# Nanobody substitutions against the SETD7 SET domain

The target is the SET domain of histone-lysine N-methyltransferase SETD7 from Halocynthia roretzi.

Target sequence: ELVYAAPSKIPNAGEGLYAKCDVDQDTVMAFYNGVRLKQDEVENRDWSQNSNTISLTDDIAIDVPEEYVSTDNYCASLGHKVNHSFDPNCRYDIYQHPRFGFIKCVRTIRGVSEGDELTVHYT

Starting nanobody, numbered sequentially along the chain: QLQLVESGGGLVQAGGSMRLSCAASGTIGYYLMGWHRQAPGKQRELVAKIHGDTPYYDDSVKGRFTISRDNTKNTVYLQMNSLKVEDTAVYYCAAYFIRGLPYEYWGQGTQVTVSS

The two are predicted to dock like this:
């Protein structure tokens, strides 16, 4: 809608997420949703399973299972496609979705131009 | 669950160079990896961190140290050049979960001693 997936401009980062148009600061660009897991399950499972996992609360994380990582299989939530930058233009934020309840989102922290790659600071 | 093992430390003269390695027991390519150090009587401090191929350095080491990684070997490196006596410390490798997940894993450390 406001974004599209394409190869990242960041070396070895696979796909990234890009703005379709100019947008202002504080604009929700994408949702980060998936399967809810308990935090202790995330901590105790194999490290490789957590590459697309995001914290939601102290007790709950949101995970994007392997079969839903590709946009070919799952396009309702694109937040996991946003790559890291130490000088980002977006942040992760809490979002109260009318259907899914509390989830995370990708929200701009400054104005973003059409064609800019969206990035967040992962920590 | 992720195991990190540092190697490459030892004794070096001031002005010298040393390369530290951190071998991980699993995939590191999508996570934030870092080096910290702790000198005697001081708190552990960040030296450098890397996500993907994008590094970040503490100001005290910028221009002298280089962090890098090799995903095919699940290994992170710290190349330390122009070493100073104040770089003497135990150096620890760390792996950080990202996106607000609070988990982190640490290696046991490797001693670097810089003599004048």
């Amino acid at each position: 809608e406001l974004v599209y997936a394409a190869p990242s401009k960041i070396p070895n980062a696979g796909e990234g997420l890009y703005a379709k148009c100019d947008v202002d600061q504080d604009t929700v660009m994408a949702f980060y949703n998936g399967v809810r897991l308990k935090q202790d399950e995330v901590e105790n499972r194999d490290w490789s399973q957590n590459s697309n996992t995001i914290s939601l609360t102290d007790d709950i994380a949101i995970d994007v299972p392997e079969e839903y990582v590709s946009t070919d299989n799952y396009c309702a939530s694109l937040g996991h496609k946003v790559n890291h930058s130490f000088d980002p233009n977006c942040r992760y934020d809490i979002y109260q979705h009318p259907r899914f309840g509390f989830i995370k989102c990708v929200r701009t922290i400054r104005g973003v131009s059409e064609g800019d790659e969206l990035t967040v600071h992962y920590t | 669950q992720l195991q990190l093992v540092e190697s490459g430390g030892g004794l070096v003269q001031a002005g010298g160079s040393m390369r530290l390695s951190c071998a991980a027991s699993g995939t590191i390519g999508y996570y934030l990896m870092g080096w910290h150090r702790q000198a005697p009587g001081k708190q552990r401090e960040l030296v450098a961190k890397i996500h993907g191929d994008t590094p970040y350095y503490d100001d005290s080491v910028k221009g002298r140290f280089t962090i890098s990684r090799d995903n095919t070997k699940n290994t992170v490196y710290l190349q330390m050049n122009s070493l100073k006596v104040e770089d003497t410390a135990v150096y620890y490798c760390a792996a950080y979960f990202i996106r607000g997940l609070p988990y982190e894993y640490w290696g046991q450390g490797t001693q670097v001693t810089v003599s004048s």

Every structure and outcome here reflects a computed view of the interface, not a laboratory measurement.

Mutant 1. If you make p.Arg99Ile and p.Gly100Tyr in the binder's CDR3, predicted binding goes down. In the starting design, Arg99 hydrogen-bonds to target Tyr32, Tyr92, Tyr122 and the Ser51 backbone, while binder Gly100 makes little contact. The mutant cannot be placed reliably on the target. Isoleucine has no polar side-chain group to replace those bonds, which is a plausible cause, although the two substitutions are not separated. The starting design remains the baseline.

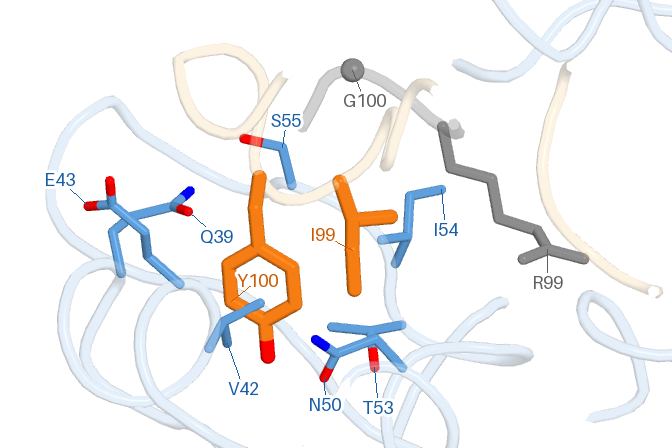
Substitutions p.Arg99Ile and p.Gly100Tyr are laid onto the earlier pose, with old side chains in gray, new ones in orange and target residues, including Val42, Glu43 and Ile54, in blue. These views use one predicted model apiece and draw its polar contacts as dashes; only those that persist from model to model count as bonds in the text.

Mutant 2. Predicted affinity following p.Gly100Glu turns out higher. Where glycine only grazes target Ser55 and Tyr122, glutamate rests against target Tyr92, forms a salt bridge with Lys104 and shares a backbone hydrogen bond with Tyr122. Giving this nearly idle position a charge partner probably outweighs the contacts that binder Tyr31 and Phe97 lose with target Trp47. This mutant becomes the baseline.

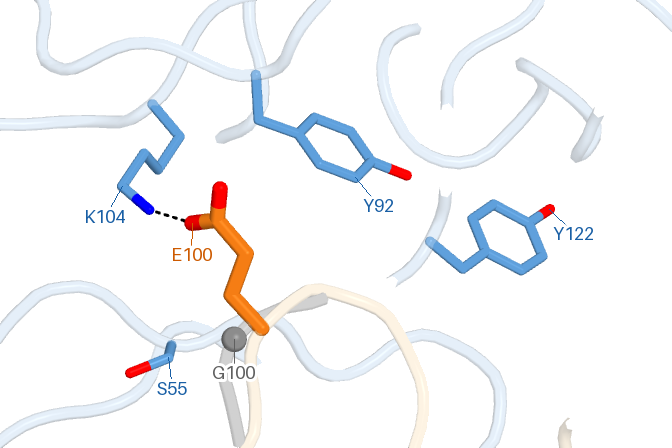
Substitution p.Gly100Glu is shown with target Ser55, Tyr92, Lys104 and Tyr122.

Mutant 3. Combining p.Tyr30Phe with p.Arg99Glu likely disfavors complex formation strongly. In the baseline, CDR1 Tyr30 lies against target Trp47, Ser48 and Ser51, and binder Arg99 sits among the target's tyrosines. No dependable bound arrangement emerges for the mutant. Glutamate reverses the charge and cannot donate arginine's hydrogen bonds, but removing the Tyr30 hydroxyl may also contribute. Neither substitution is kept.

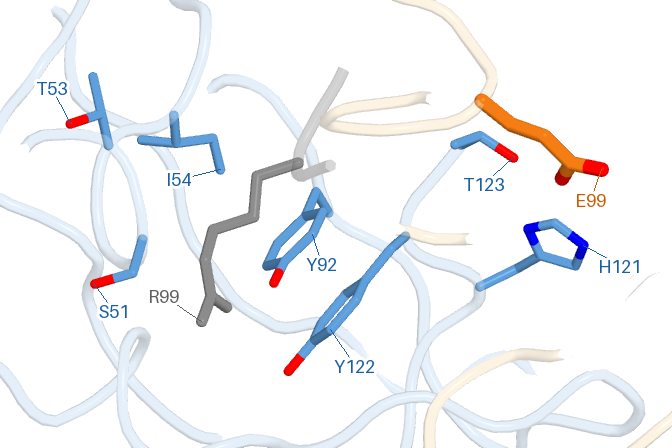
Substitution p.Arg99Glu is laid onto the earlier pose near target Ser51, Ile54, Tyr92 and Tyr122.

Mutant 4. The variant with p.Gly52Arg and p.Thr54Leu, both in CDR2, is expected to bind more tightly than the baseline. Gly52 has no consistent partner, whereas arginine reaches the backbone of target Asn12 with a hydrogen bond and leans on Ala13. Binder Thr54 rests on target Phe86, but the leucine replacing it only brushes His84 and Phe86. Binder Leu32 also loses target Thr123. Arginine's reach to the target loop may explain the gain, though neither change is tested alone. Both are carried forward.

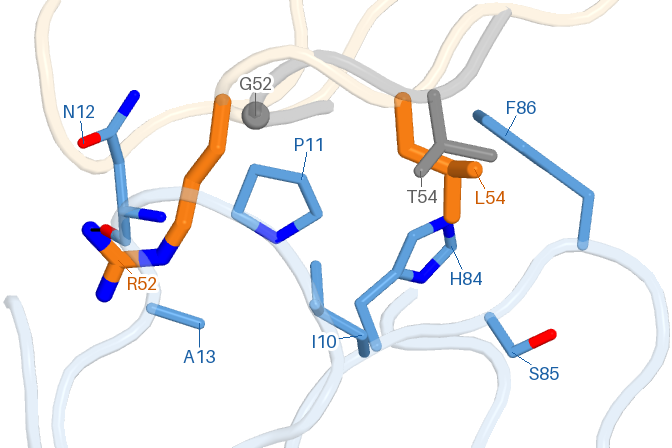
Substitutions p.Gly52Arg and p.Thr54Leu are shown with target Ile10 to Ala13 and His84 to Phe86.

Mutant 5. For the substitution set p.His51Asp and p.Arg52Gly, the predicted standing is far below the baseline. Binder His51 normally nestles against target His84 and Tyr122, while binder Arg52 holds the target loop at Asn12 and Ala13. The pair removes both a ring and a long polar side chain, and the modelled complex becomes uncertain. Either loss could matter, and the baseline is unchanged.

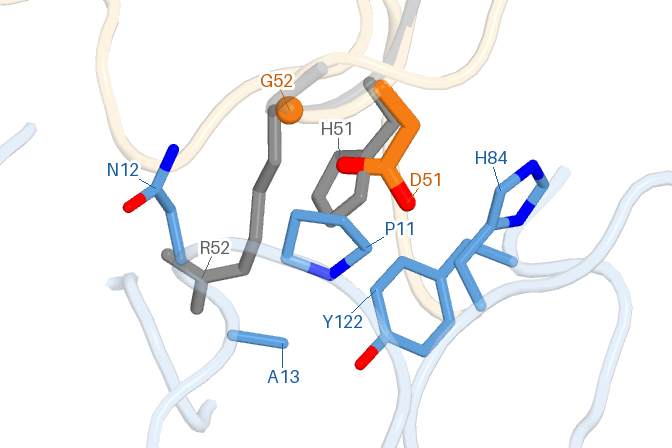
Substitutions p.His51Asp and p.Arg52Gly are shown with target Asn12, Ala13, His84 and Tyr122.

Mutant 6. If you make p.His51Asp alone, predicted binding goes down sharply. Even with Arg52 present, the binder finds no reliable placement, so this substitution is enough to do the damage. A short, charged aspartate is presumably a poor replacement for a ring lying against the rings of target His84 and Tyr122. The binder keeps His51.

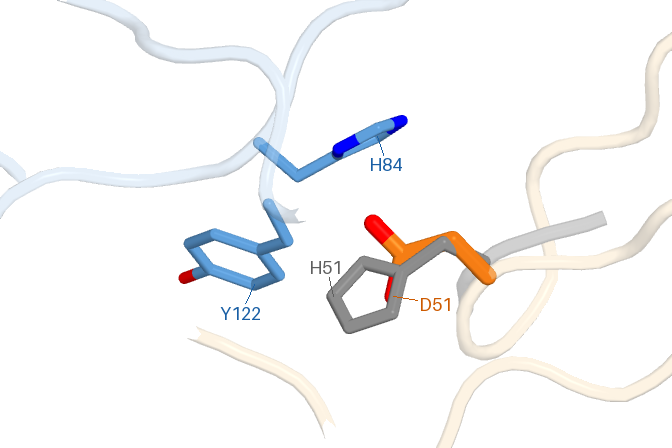
Substitution p.His51Asp is shown with target His84 and Tyr122.

Mutant 7. Computed affinity following p.Pro55Thr turns out higher. Proline and threonine at this CDR2 position both just skim target Phe86, and the only other change is that binder Thr27 stops resting on target Trp47. The contacts do not explain the gain, though removing proline's backbone constraint might let the loop settle differently. Thr55 joins the baseline.

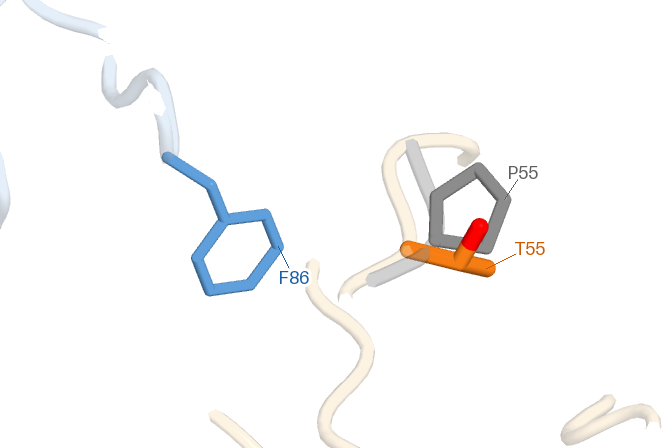
Substitution p.Pro55Thr is shown with target Phe86.

Mutant 8. Substitution p.Tyr56Phe likely leaves complex formation about the same. Either ring lies against target Phe86, and binder Leu32 regains contact with target Thr123. This suggests that the ring does the work at this CDR2 position and the hydroxyl adds little. The baseline retains Tyr56.

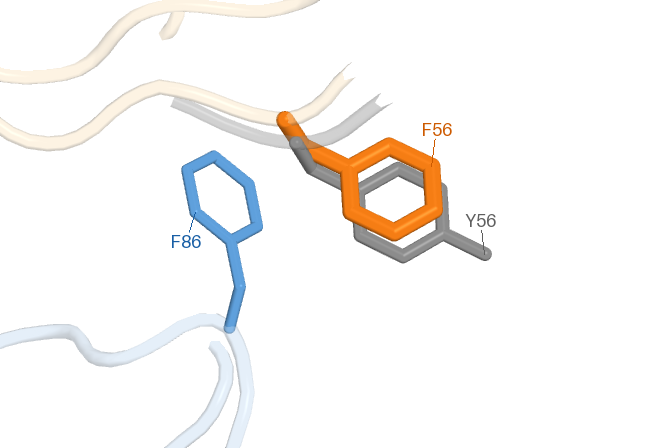
Substitution p.Tyr56Phe is shown with target Phe86.

Mutant 9. The p.Ile98Phe variant is expected to bind less tightly than the baseline. Both side chains contact target Tyr122 from CDR3, but with phenylalanine present, binder His51 loses its own contact with that tyrosine. Binder Leu32 and Tyr96 pick up target Thr123, apparently without compensating. The larger ring may disturb the way CDR2 and CDR3 share the tyrosine. Ile98 stays.

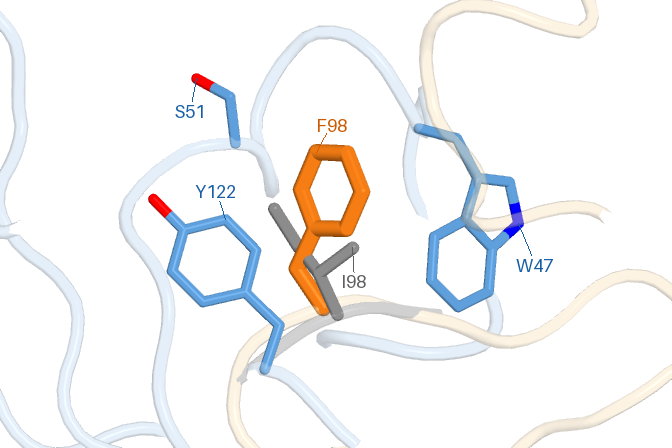
Substitution p.Ile98Phe is shown with target Trp47, Ser51 and Tyr122.

Mutant 10. The substitution set p.Arg99Ile and p.Glu100Tyr is predicted to underperform the baseline by a wide margin. It removes the arginine that hydrogen-bonds to target Tyr32, Tyr92 and Tyr122, along with the glutamate paired with target Lys104. As in mutant 1, which has the same two residues here, no trustworthy complex results. Loss of the arginine network is again a reasonable suspect, though it is not isolated. The baseline stands.

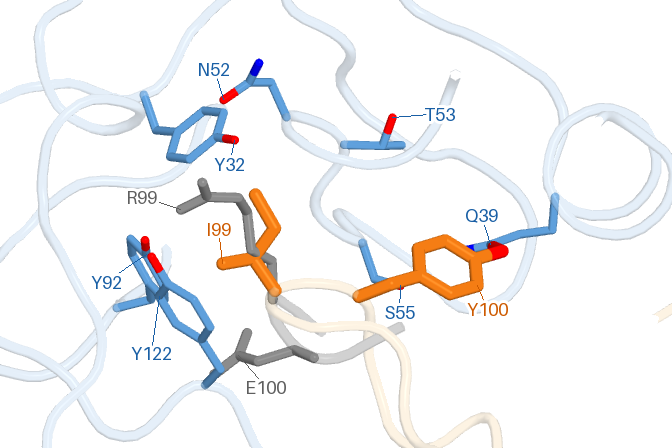
Substitutions p.Arg99Ile and p.Glu100Tyr are shown with target residues including Tyr32, Ser55, Tyr92 and Tyr122.

Mutant 11. If you make p.Asp53Gly and p.Glu100Tyr, predicted binding goes up. Binder position 100 gives up target Tyr92, Lys104 and Tyr122 for a different patch, where its ring lies against Val42, Glu43, Trp47 and Ser55 and it hydrogen-bonds to Glu43. Binder position 53 stays peripheral, near target Pro11.

Elsewhere, binder Arg52 moves its hydrogen bond from target Asn12 to Asn83, binder Leu32 gains target His84 and Thr123, and binder Arg99 loses its bond to target Tyr32 and its contact with Thr53. Covering the new patch with a ring plausibly repays the lost salt bridge, although glycine may help too. Both substitutions enter the baseline. Tolerance of Tyr100 here points toward p.Arg99Ile as the problem in mutants 1 and 10.

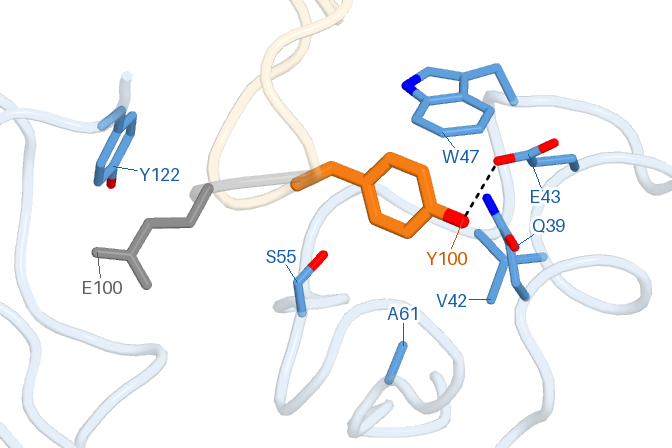
Substitution p.Glu100Tyr is shown with target residues including Val42, Glu43, Trp47 and Ser55.

Mutant 12. Modelled affinity following p.Leu54Gln and p.Tyr100Thr turns out much lower. In this baseline, Leu54 fits against target Ile10, Ser85 and Phe86; glutamine keeps Ile10 and Phe86 and hydrogen-bonds to the His84 backbone. Binder Thr100 leaves target Val42, Glu43 and Trp47 for Ile54 and Tyr92, with hydrogen bonds to Ser55, Lys104 and Tyr122. Other contacts shift as well, and binder Ile98 loses target Tyr122. The added polar bonds seem not to replace the lost nonpolar packing, though the cost cannot be assigned to one site. Neither change is kept.

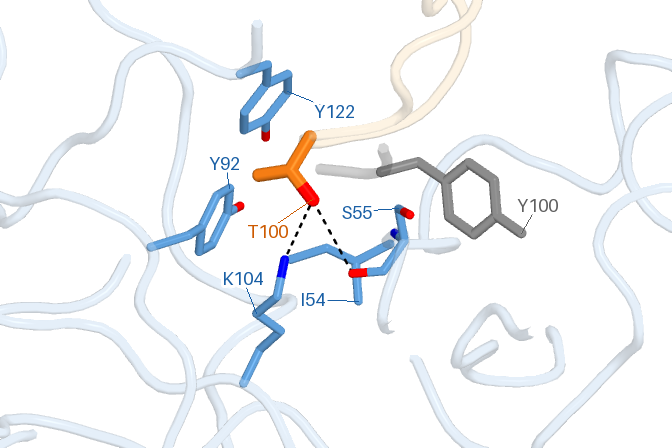
Substitution p.Tyr100Thr is shown with the old binder laid onto the new pose, beside target Ile54, Ser55, Tyr92, Lys104 and Tyr122.

Mutant 13. Substitution p.Phe97Asn likely disfavors complex formation to a large degree. In the baseline, this CDR3 phenylalanine joins binder Tyr30, Tyr31 and Tyr100 around target Trp47. With asparagine, the binder's position is poorly defined. A small polar amide probably cannot cover the tryptophan as a phenyl ring does. Phe97 is retained.

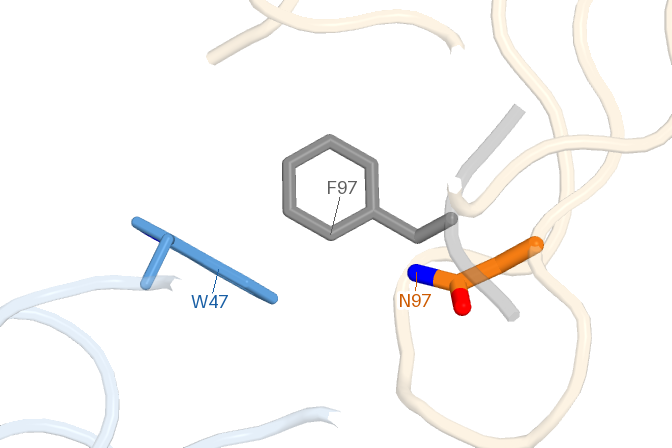
Substitution p.Phe97Asn is shown with target Trp47.

Mutant 14. The p.Leu54Val variant is expected to bind far less tightly than the baseline. Leucine spans two target loops, touching Ile10 on one and Ser85 and Phe86 on the other, while the valine mutant yields no convincing complex. Valine is also nonpolar, but it is shorter and branches closer to the backbone, so reach and shape appear to matter in this baseline. Leu54 stays.

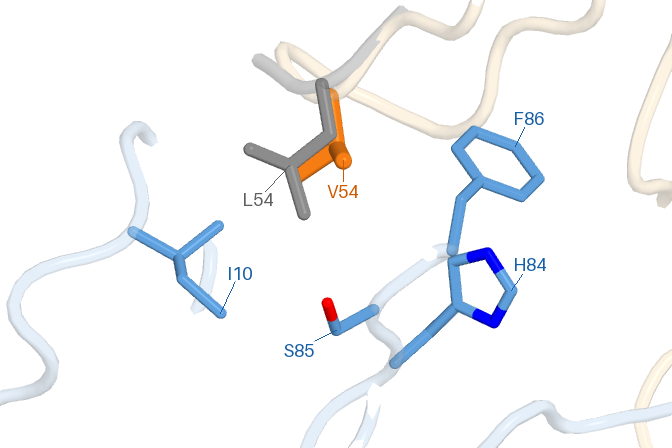
Substitution p.Leu54Val is shown with target Ile10, His84, Ser85 and Phe86.

Mutant 15. For p.Tyr30Phe alone, the predicted standing is far below the baseline. Binder Tyr30 lies against target Trp47 and Ser48, and without its hydroxyl the binding mode is unresolved. That hydroxyl has no modelled hydrogen bond to the target, so the contacts leave the large effect unexplained. The result also cautions against blaming mutant 3 entirely on p.Arg99Glu. Tyr30 is kept.

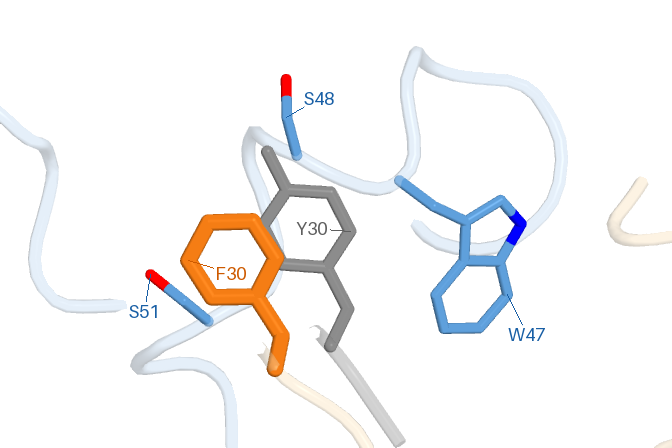
Substitution p.Tyr30Phe is shown with target Trp47, Ser48 and Ser51.

Mutant 16. If you make p.Arg52Phe and p.Arg99Leu, predicted binding goes down steeply. Binder Arg52 hydrogen-bonds to target Asn83, and binder Arg99 to target Tyr92, Tyr122 and the Ser51 backbone. Neither replacement side chain can form such bonds, and the mutant has no well-supported placement. Nonpolar bulk seems inadequate at one or both sites. The baseline is unchanged.

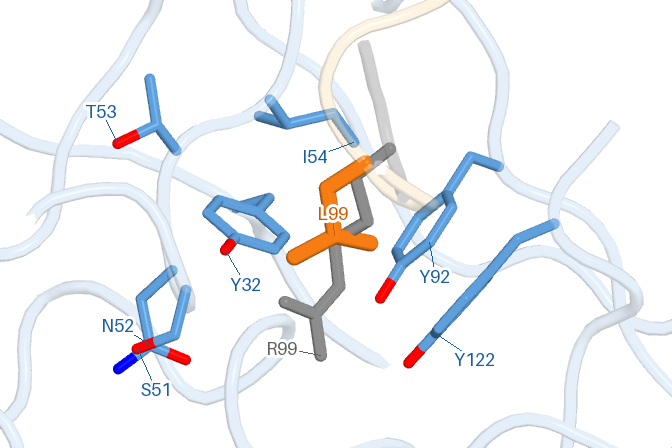
Substitution p.Arg99Leu is shown with target residues including Tyr32, Ser51, Tyr92 and Tyr122.

The best design overall is mutant 11, which differs from the start by p.Gly52Arg, p.Asp53Gly, p.Thr54Leu, p.Pro55Thr and p.Gly100Tyr. Its predicted binding is far better than that of the start, and its interface is modelled with moderate confidence.

Final sequence: QLQLVESGGGLVQAGGSMRLSCAASGTIGYYLMGWHRQAPGKQRELVAKIHRGLTYYDDSVKGRFTISRDNTKNTVYLQMNSLKVEDTAVYYCAAYFIRYLPYEYWGQGTQVTVSS

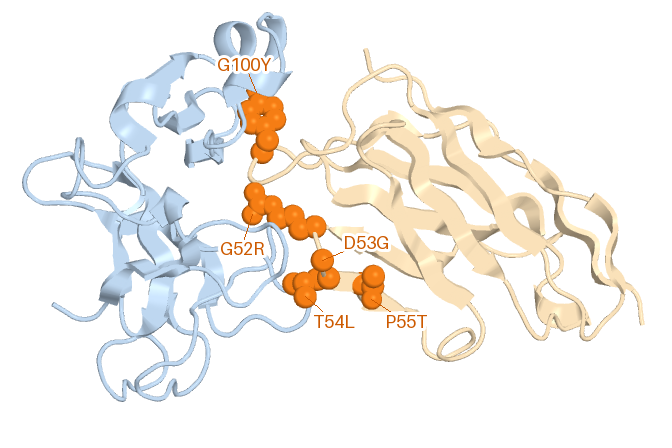
The whole final complex is shown with the target in pale blue, the binder in pale orange and side chains that differ from the start as orange spheres.

Against this target, the predictions favor an arginine at binder position 99, reaching among target Tyr32, Tyr92 and Tyr122. Every mutant replacing it fares worse, although each carries a second substitution. They also favor aromatic cover for target Trp47, supplied by binder Tyr30, Tyr31, Phe97 and Tyr100. At position 100, glutamate improves on glycine, and tyrosine together with Gly53 does better still.

In CDR2, the predictions favor histidine at 51 against target His84 and Tyr122, a long hydrogen-bond donor at 52, and leucine at 54 bridging target Ile10 and Phe86. Threonine is preferred to proline at 55, and either tyrosine or phenylalanine serves at 56. The binder changes to avoid are trading the rings at 51 or 97 for small polar groups, shortening Leu54 to valine, enlarging Ile98 to phenylalanine, removing the Tyr30 hydroxyl, and pairing Gln54 with Thr100.